# Reshaping a nanobody against an archaeal DUF309 protein

The surface that this nanobody covers in the models is mostly helical. One helix of the target, a DUF309 domain-containing protein from Archaea, presents a run of largely nonpolar side chains, with polar and charged groups around its edges and a loop from near the C-terminus alongside.

Target sequence: MTTPLPLNDVEMALLMVGISEFNNGRYWQAHEEWEDLWKRLKVDFPEPQYKALQGLIQCAALLYQYQKENPRGVSNMWSKLCEKMGRPGNLKFTYLWGIDVGHLLAKIESYFIAANNADWNLNCNLVQIHLSEELKVDGI

Starting nanobody (VHH) sequence: QVQLVESGGGLVRTGGSLRLSCAASGSVSSKSVFKWYRQAPGLQREWIATIINKEAILYASSVEGRFTGSRENEETVYLYLNNLEPEDTAVYYCEVILWPTVPAYWGQGTQVTVSS

The two are predicted to dock like this:
Amino acid sequence: MTTPLPLNDVEMALLMVGISEFNNGRYWQAHEEWEDLWKRLKVDFPEPQYKALQGLIQCAALLYQYQKENPRGVSNMWSKLCEKMGRPGNLKFTYLWGIDVGHLLAKIESYFIAANNADWNLNCNLVQIHLSEELKVDGI
Amino acid sequence: QVQLVESGGGLVRTGGSLRLSCAASGSVSSKSVFKWYRQAPGLQREWIATIINKEAILYASSVEGRFTGSRENEETVYLYLNNLEPEDTAVYYCEVILWPTVPAYWGQGTQVTVSS
């Protein structure tokens, strides 16, 4: 795995704004904030990295679909985010811009499994994203 | 732990101007992000601006060109409200999103009232 390119101040702020929306359960708004970030990154960043951001967007979309009790939406988002981020146990990035992707995907997988069992009782707000204050380098 | 205090609101005539201030206390840094919102009676809270640093500020289309944000330092941001209209009447709120744990803190708001 390679170390992702660092975000500049504007890019990091857009990431943080989306995380704040996500952590407050406003998954559609998080999705929209991160799409704005994605449009910026796809110009200058390596494809695996801006695709991993699409995976993060799809984590928010998955939880949105879970709240709507839409099993097809949940399954579609799980398939798409795994294409971009890898699967639990075989990730393309363990850390992305201070986000522990492994921890996030393990949590998101529980919602995918629950939706496949028609279990809509999980509290989505238990999925929280925190940035590492001390930067952790992916792969090492 | 962060406390936010908004100030600078008041009563102003149509076409007037105000400067709102947001002062944070506690563990705030240059990487923290400030946002301005407003809430008019009976309406949902509306995003107005995101203040990232001295040079990078994002605006809602409803206020772009009339409102200007600025970041004085790590702890203080402003919102300059120009060419005010009665529809701008609202309580204006400041939010700060901290680095790196990304908790968000809100102030109690400052009232802006625009008379005809």

Residues are numbered sequentially along each chain, without an antibody numbering scheme. Every structure and outcome here reflects how a prediction model saw the interface, and none was measured in a laboratory.

In each round, a script applied one or more mutations to the parent sequence, meaning the best design up to that point, and the variant was compared with that parent. Mutated residues always belong to the nanobody, whose three binding loops are CDR1, CDR2 and CDR3. The model could not place the starting design on the target with confidence.

## The CDR3 loop

Round 1 combined I97W and P100H in CDR3, and the variant was less likely to bind, by the model. The pair added two aromatic rings and removed a proline, which restricts the shapes a loop can take. Neither parent nor variant had a dependable pose, so contacts could not explain the result.

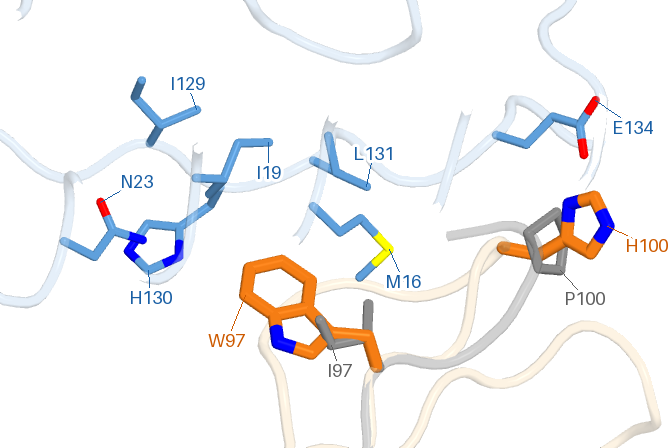
I97W and P100H near target M16, I19 and L131, with the old binder laid onto the new pose, old side chains in gray, new ones in orange and target residues in blue. The close-ups each come from a single predicted structure, whose polar contacts are dashed; the text follows the consensus of the predictions, so the two can differ.

Round 2 paired T50V in CDR2 with I97Q in CDR3, and predicted affinity decreased. The first mutation exchanged a hydroxyl for a methyl group, while the second turned a hydrocarbon side chain into a polar amide. The nanobody's placement remained uncertain, and the two effects could not be separated.

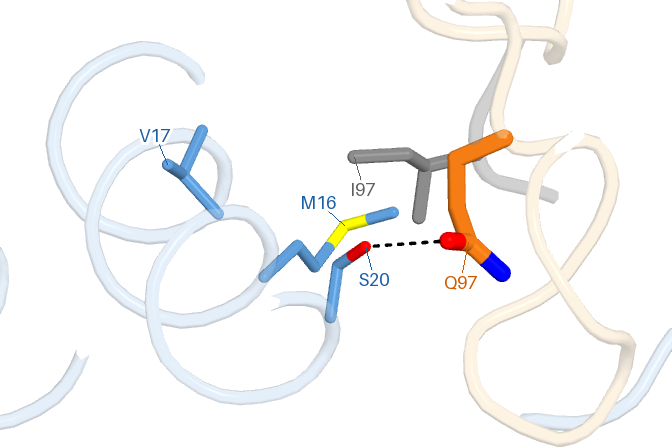
I97Q shown with target M16, V17 and S20.

With E95W and W99L, round 3 came out behind in the prediction. CDR3 traded a negative charge for a bulky ring at one position and a ring for a smaller, branched side chain at the other. Without a reliable view of the complex, the loss could not be traced to any contact.

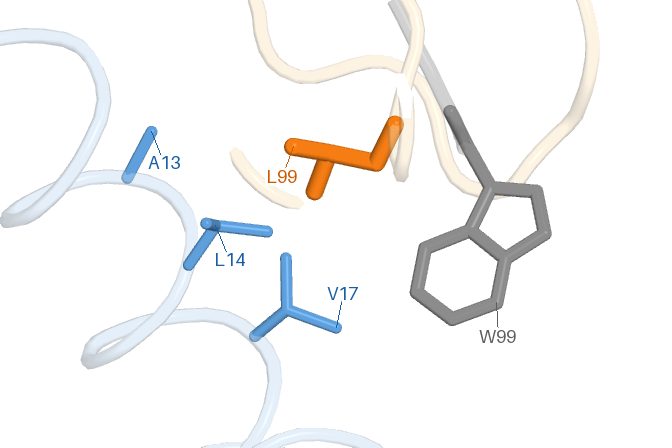
W99L beside target A13, L14 and V17, with the old binder laid onto the new pose.

Round 4 introduced P100M and V102W, which together were predicted to destabilize the complex. Both put larger hydrophobic side chains into CDR3. Such groups generally help only where the target has room to bury them, and the model was too unsure of the arrangement to show whether it did.

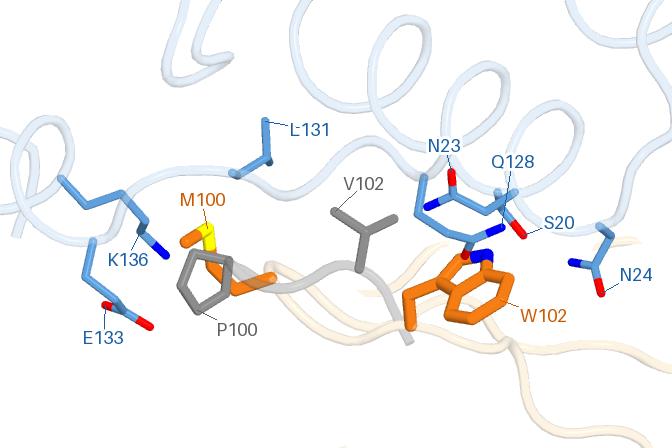
V102W and P100M among target residues including S20, N24, L131 and E133.

In round 5, W99L was tested alone, and predicted affinity was lower. Leucine kept the position nonpolar but gave up the broad, flat face of tryptophan. There was still no trustworthy pose, although the isolated mutation suggested that this CDR3 position needed more than hydrophobicity. The starting design remained the parent sequence.

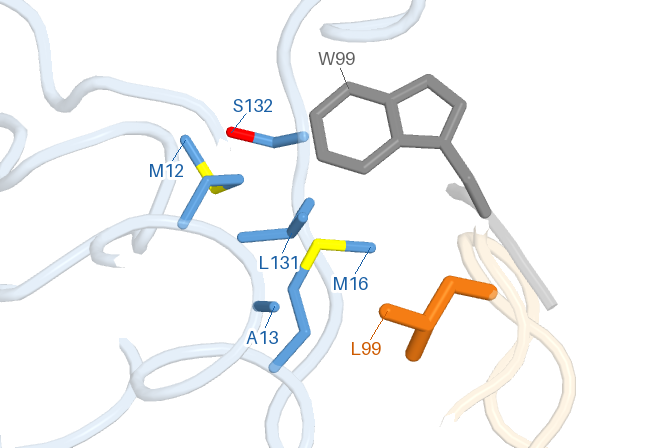
W99L with target M12, A13, M16, L131 and S132.

## CDR2 and the far end of CDR3

Round 6 made the CDR2 mutation I57V, and the variant was more likely to bind, by the model. Valine is just one carbon smaller than isoleucine. The nanobody now took up a pose clear enough to interpret, yet its V57 made no consistent contact with the target. The gain may have been indirect, perhaps through the way CDR2 sat against the rest of the nanobody. I57V was carried forward.

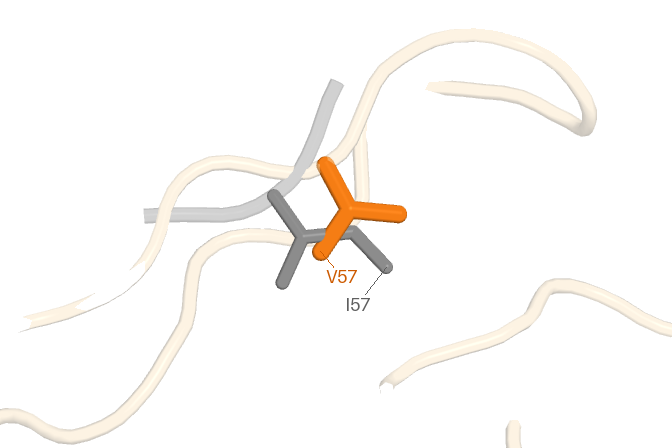
I57V, with no target residue close enough to be drawn.

Round 7 brought A104N, near the end of CDR3, and predicted affinity increased. The alanine had only grazed target S20, whereas the asparagine formed a hydrogen bond with target N24. This end of the target helix is polar, and an amide that can both donate and accept hydrogen bonds probably suited it better than a lone methyl group. A104N joined the parent sequence.

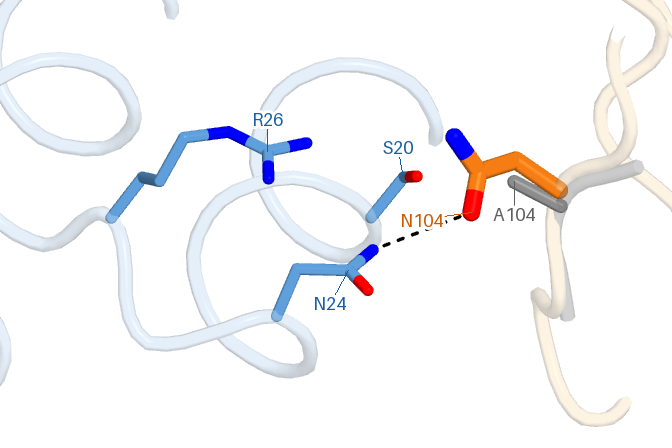
A104N alongside target S20, N24 and R26.

E55D in CDR2 and P103Q in CDR3 made up round 8, which came out ahead in the prediction. Neither position engaged the target steadily before or after, so direct contacts did not account for the gain. Shortening the acidic side chain or freeing the backbone from proline might have adjusted a loop, but neither mutation was tested alone. Both were kept, giving a parent sequence with E55D, I57V, P103Q and A104N.

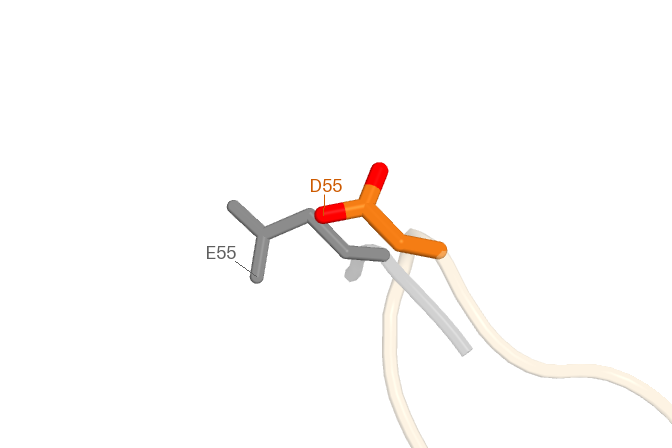
E55D, with no target residue near enough to appear.

## Where CDR3 meets the helix and the neighboring loop

Round 9 tested W99R, and predicted affinity was far lower. In the parent sequence, the tryptophan lay against target M16 on the helix and target E133 in the loop, spanning the two parts of the site. The arginine rested on target M12 and M16 instead, and formed no salt bridge with E133 despite its opposite charge. Taken with the earlier leucine, this suggested that the size and flatness of the indole ring mattered here.

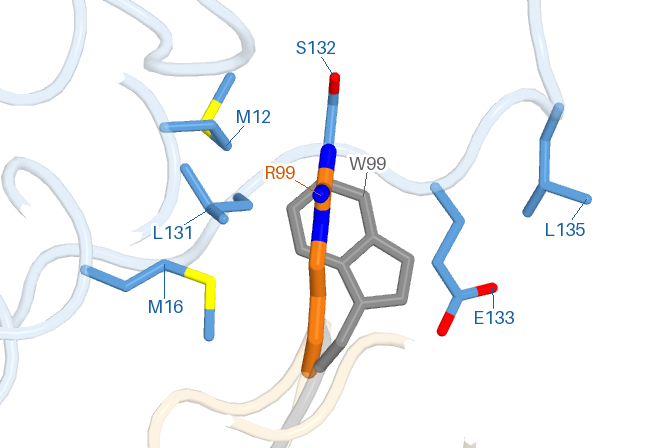
W99R among target residues including M12, M16 and E133.

P100A, the sole mutation of round 10, was predicted to destabilize the complex severely. The proline had been in contact with target E133, and with alanine the model could no longer settle on a placement for the nanobody. Because the proline ring closes onto its own backbone, a reasonable inference is that it held CDR3 in a shape that presented the neighboring side chains to the target.

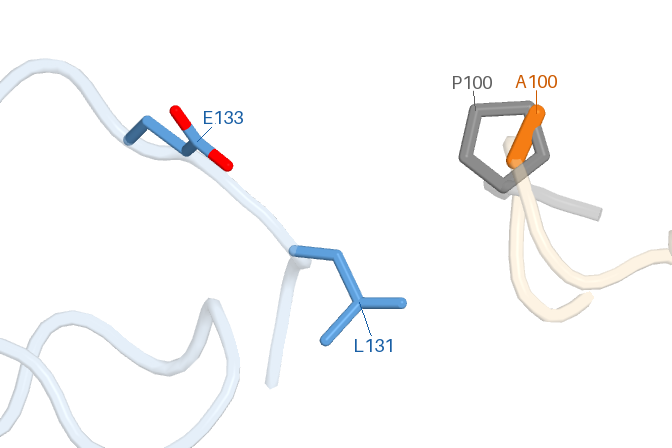
P100A next to target L131 and E133.

Round 11 joined I97M with V102Y and came out far behind in the prediction. The nanobody's I97 had sat against target V17 and S20, while its V102 nestled among target I19, S20 and L131. After the change, the pose became unreliable. Two compact, beta-branched side chains had given way to a flexible chain and a large ring, which may have spoiled a close fit, though the share of each was unknown.

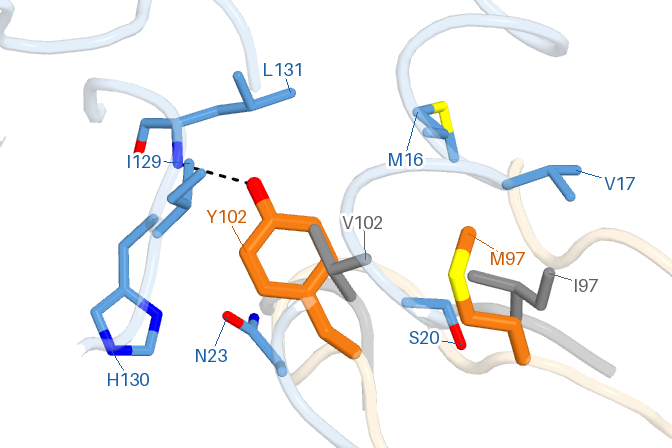
V102Y and I97M with target residues including M16, V17, S20 and L131.

In round 12, P100R and N104S left the nanobody much less likely to bind, by the model. The arginine stayed against target E133, formed a salt bridge with it, and made a backbone-to-backbone hydrogen bond with target L131. Meanwhile, the serine lost the hydrogen bond to target N24 and only brushed target S20, and the nanobody's K35 in CDR1 came away from target V17. The new polar contacts apparently could not make up for what was lost, which may have included the stiffness of proline. An attractive salt bridge is therefore a poor basis for judging a whole design.

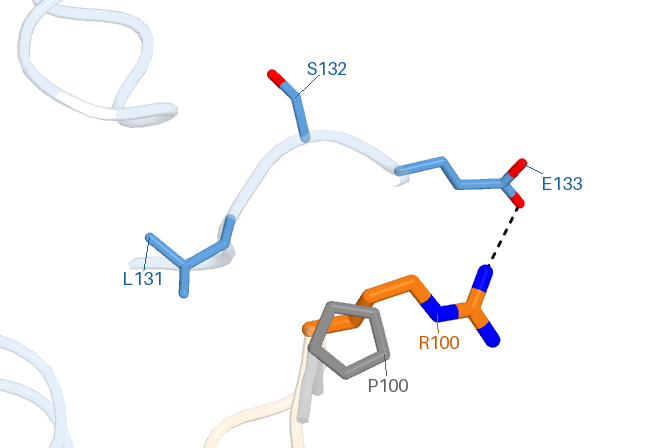
P100R beside target L131, S132 and E133.

## The three loops along the helix

Round 13 combined V33I in CDR1 with A56Y in CDR2, and predicted affinity decreased. Isoleucine covered target A13 and M16 just as valine had. The tyrosine turned a glancing contact with target V10 into real packing and added a hydrogen bond to target R40, but the nanobody's K35 again lost its contact with target V17. The added bulk may have shifted the nanobody on the helix, with either mutation a possible cause.

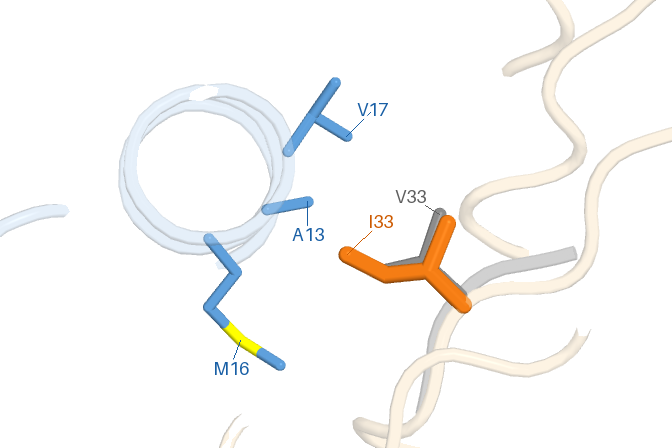
V33I shown with target A13, M16 and V17.

The CDR3 mutations I97Q and P100G, in round 14, gave a much lower predicted affinity. In the parent sequence, these positions had rested on target V17 and S20 and on target E133, respectively, but the variant could not be positioned with confidence. Glutamine would bring a polar group to a partly nonpolar patch, and glycine allows the most backbone freedom where proline allows the least. Either could have contributed, in keeping with the other replacements at these positions.

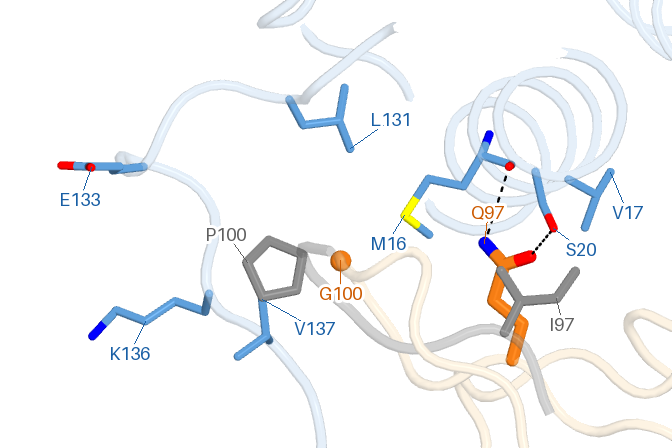
I97Q and P100G among target residues including V17, S20, L131 and E133.

Round 15 altered CDR2 with N53H and L58V, and the pair came out behind in the prediction. Both positions lay at the rim of the interface. Histidine skimmed target D9 much as asparagine had, while the shorter valine gave up leucine's faint contacts with target L14 and R40. Losing that reach might have mattered, but such marginal contacts offered only a weak explanation.

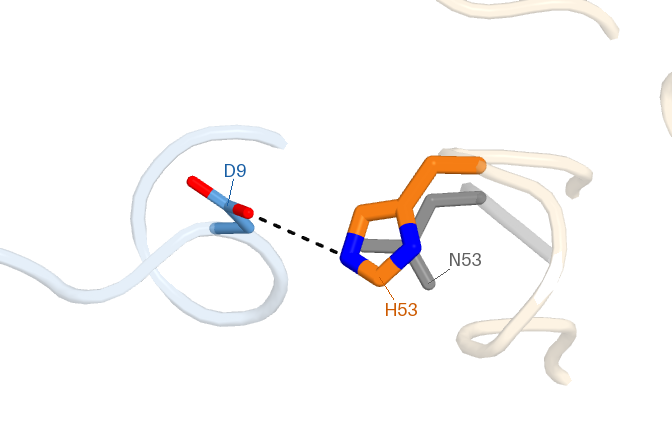
N53H next to target D9.

V102L stood alone in round 16 and was predicted to destabilize the complex greatly. Leucine kept this CDR3 position against target I19 and L131 but exchanged target S20 for M16. Elsewhere, the nanobody's K35 gained a salt bridge with target E33, which did not rescue the variant. Leucine is one carbon larger than valine and branches farther from the backbone, so the space between helix and loop seemed to select for a compact shape. The earlier tryptophan and tyrosine variants fitted that reading, although each carried a second mutation.

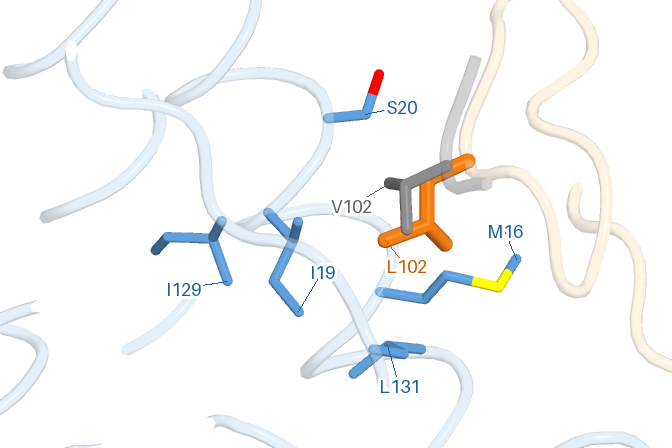
V102L with target M16, I19, S20, I129 and L131.

Round 17 paired I52M in CDR2 with N104S in CDR3, and the variant was less likely to bind, by the model. The isoleucine had covered target V10 and A13, whereas the longer methionine kept A13, left V10 and reached target D9 and M12. Serine once more lacked the hydrogen bond to target N24 and scarcely met target S20, probably because it was too short. Either the rearranged packing or the missing bond could have explained the loss, and the parent sequence was retained.

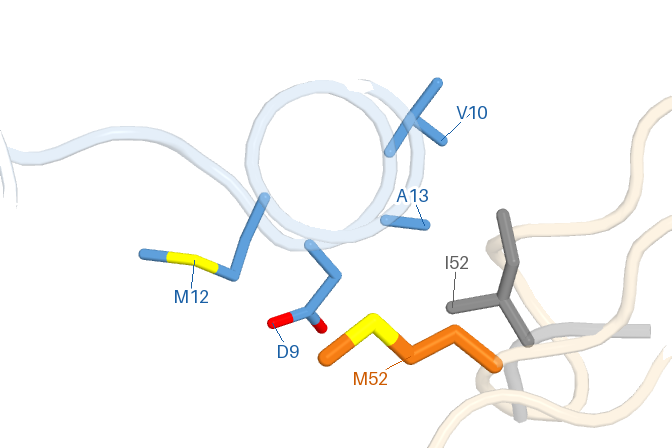
I52M beside target D9, V10, M12 and A13.

## The interface as a whole

The best design was the one from round 8, carrying E55D, I57V, P103Q and A104N. Its predicted affinity was far higher than that of the starting nanobody, and the model was moderately confident of its interface.

Final nanobody sequence: QVQLVESGGGLVRTGGSLRLSCAASGSVSSKSVFKWYRQAPGLQREWIATIINKDAVLYASSVEGRFTGSRENEETVYLYLNNLEPEDTAVYYCEVILWPTVQNYWGQGTQVTVSS

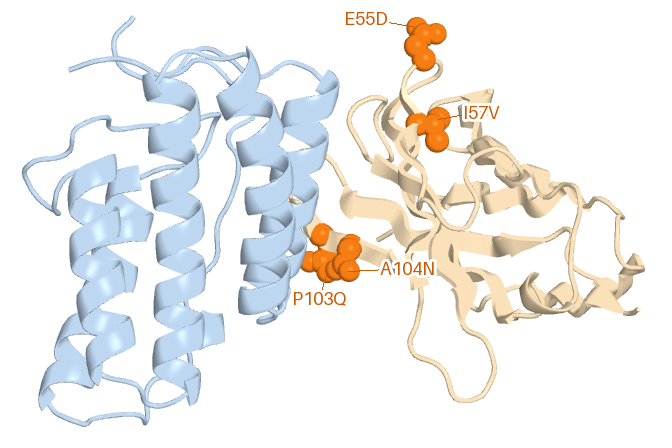
The whole final complex, with the target in pale blue, the nanobody in pale orange and the side chains that differ from the start as orange spheres.

The predictions favored a binder that covered the target helix with compact, branched hydrophobic side chains. The nanobody's I52 lay on target V10 and A13, its V33 on target A13 and M16, and its I97 on target V17 and S20, although none of these three was mutated in isolation. Its K35 also rested on target V17.

The clearest preferences were in CDR3, where single mutations pointed to a broad aromatic ring at 99 to span target M16 and E133, a proline at 100 against target E133, and a small valine at 102 among target I19, S20 and L131. At the polar edge, the model favored an asparagine at 104, able to hydrogen-bond with target N24. It also preferred the nanobody's V57, and its D55 and Q103 as a pair, for reasons that contacts did not reveal.

The predictions argued against replacing the tryptophan at 99 or the proline at 100, enlarging position 102, or shortening the side chain at 104. Variants that gained a salt bridge or hydrogen bond while disturbing the existing packing came out behind, so the favored approach was to preserve that close fit and add polar contacts only where it stayed intact.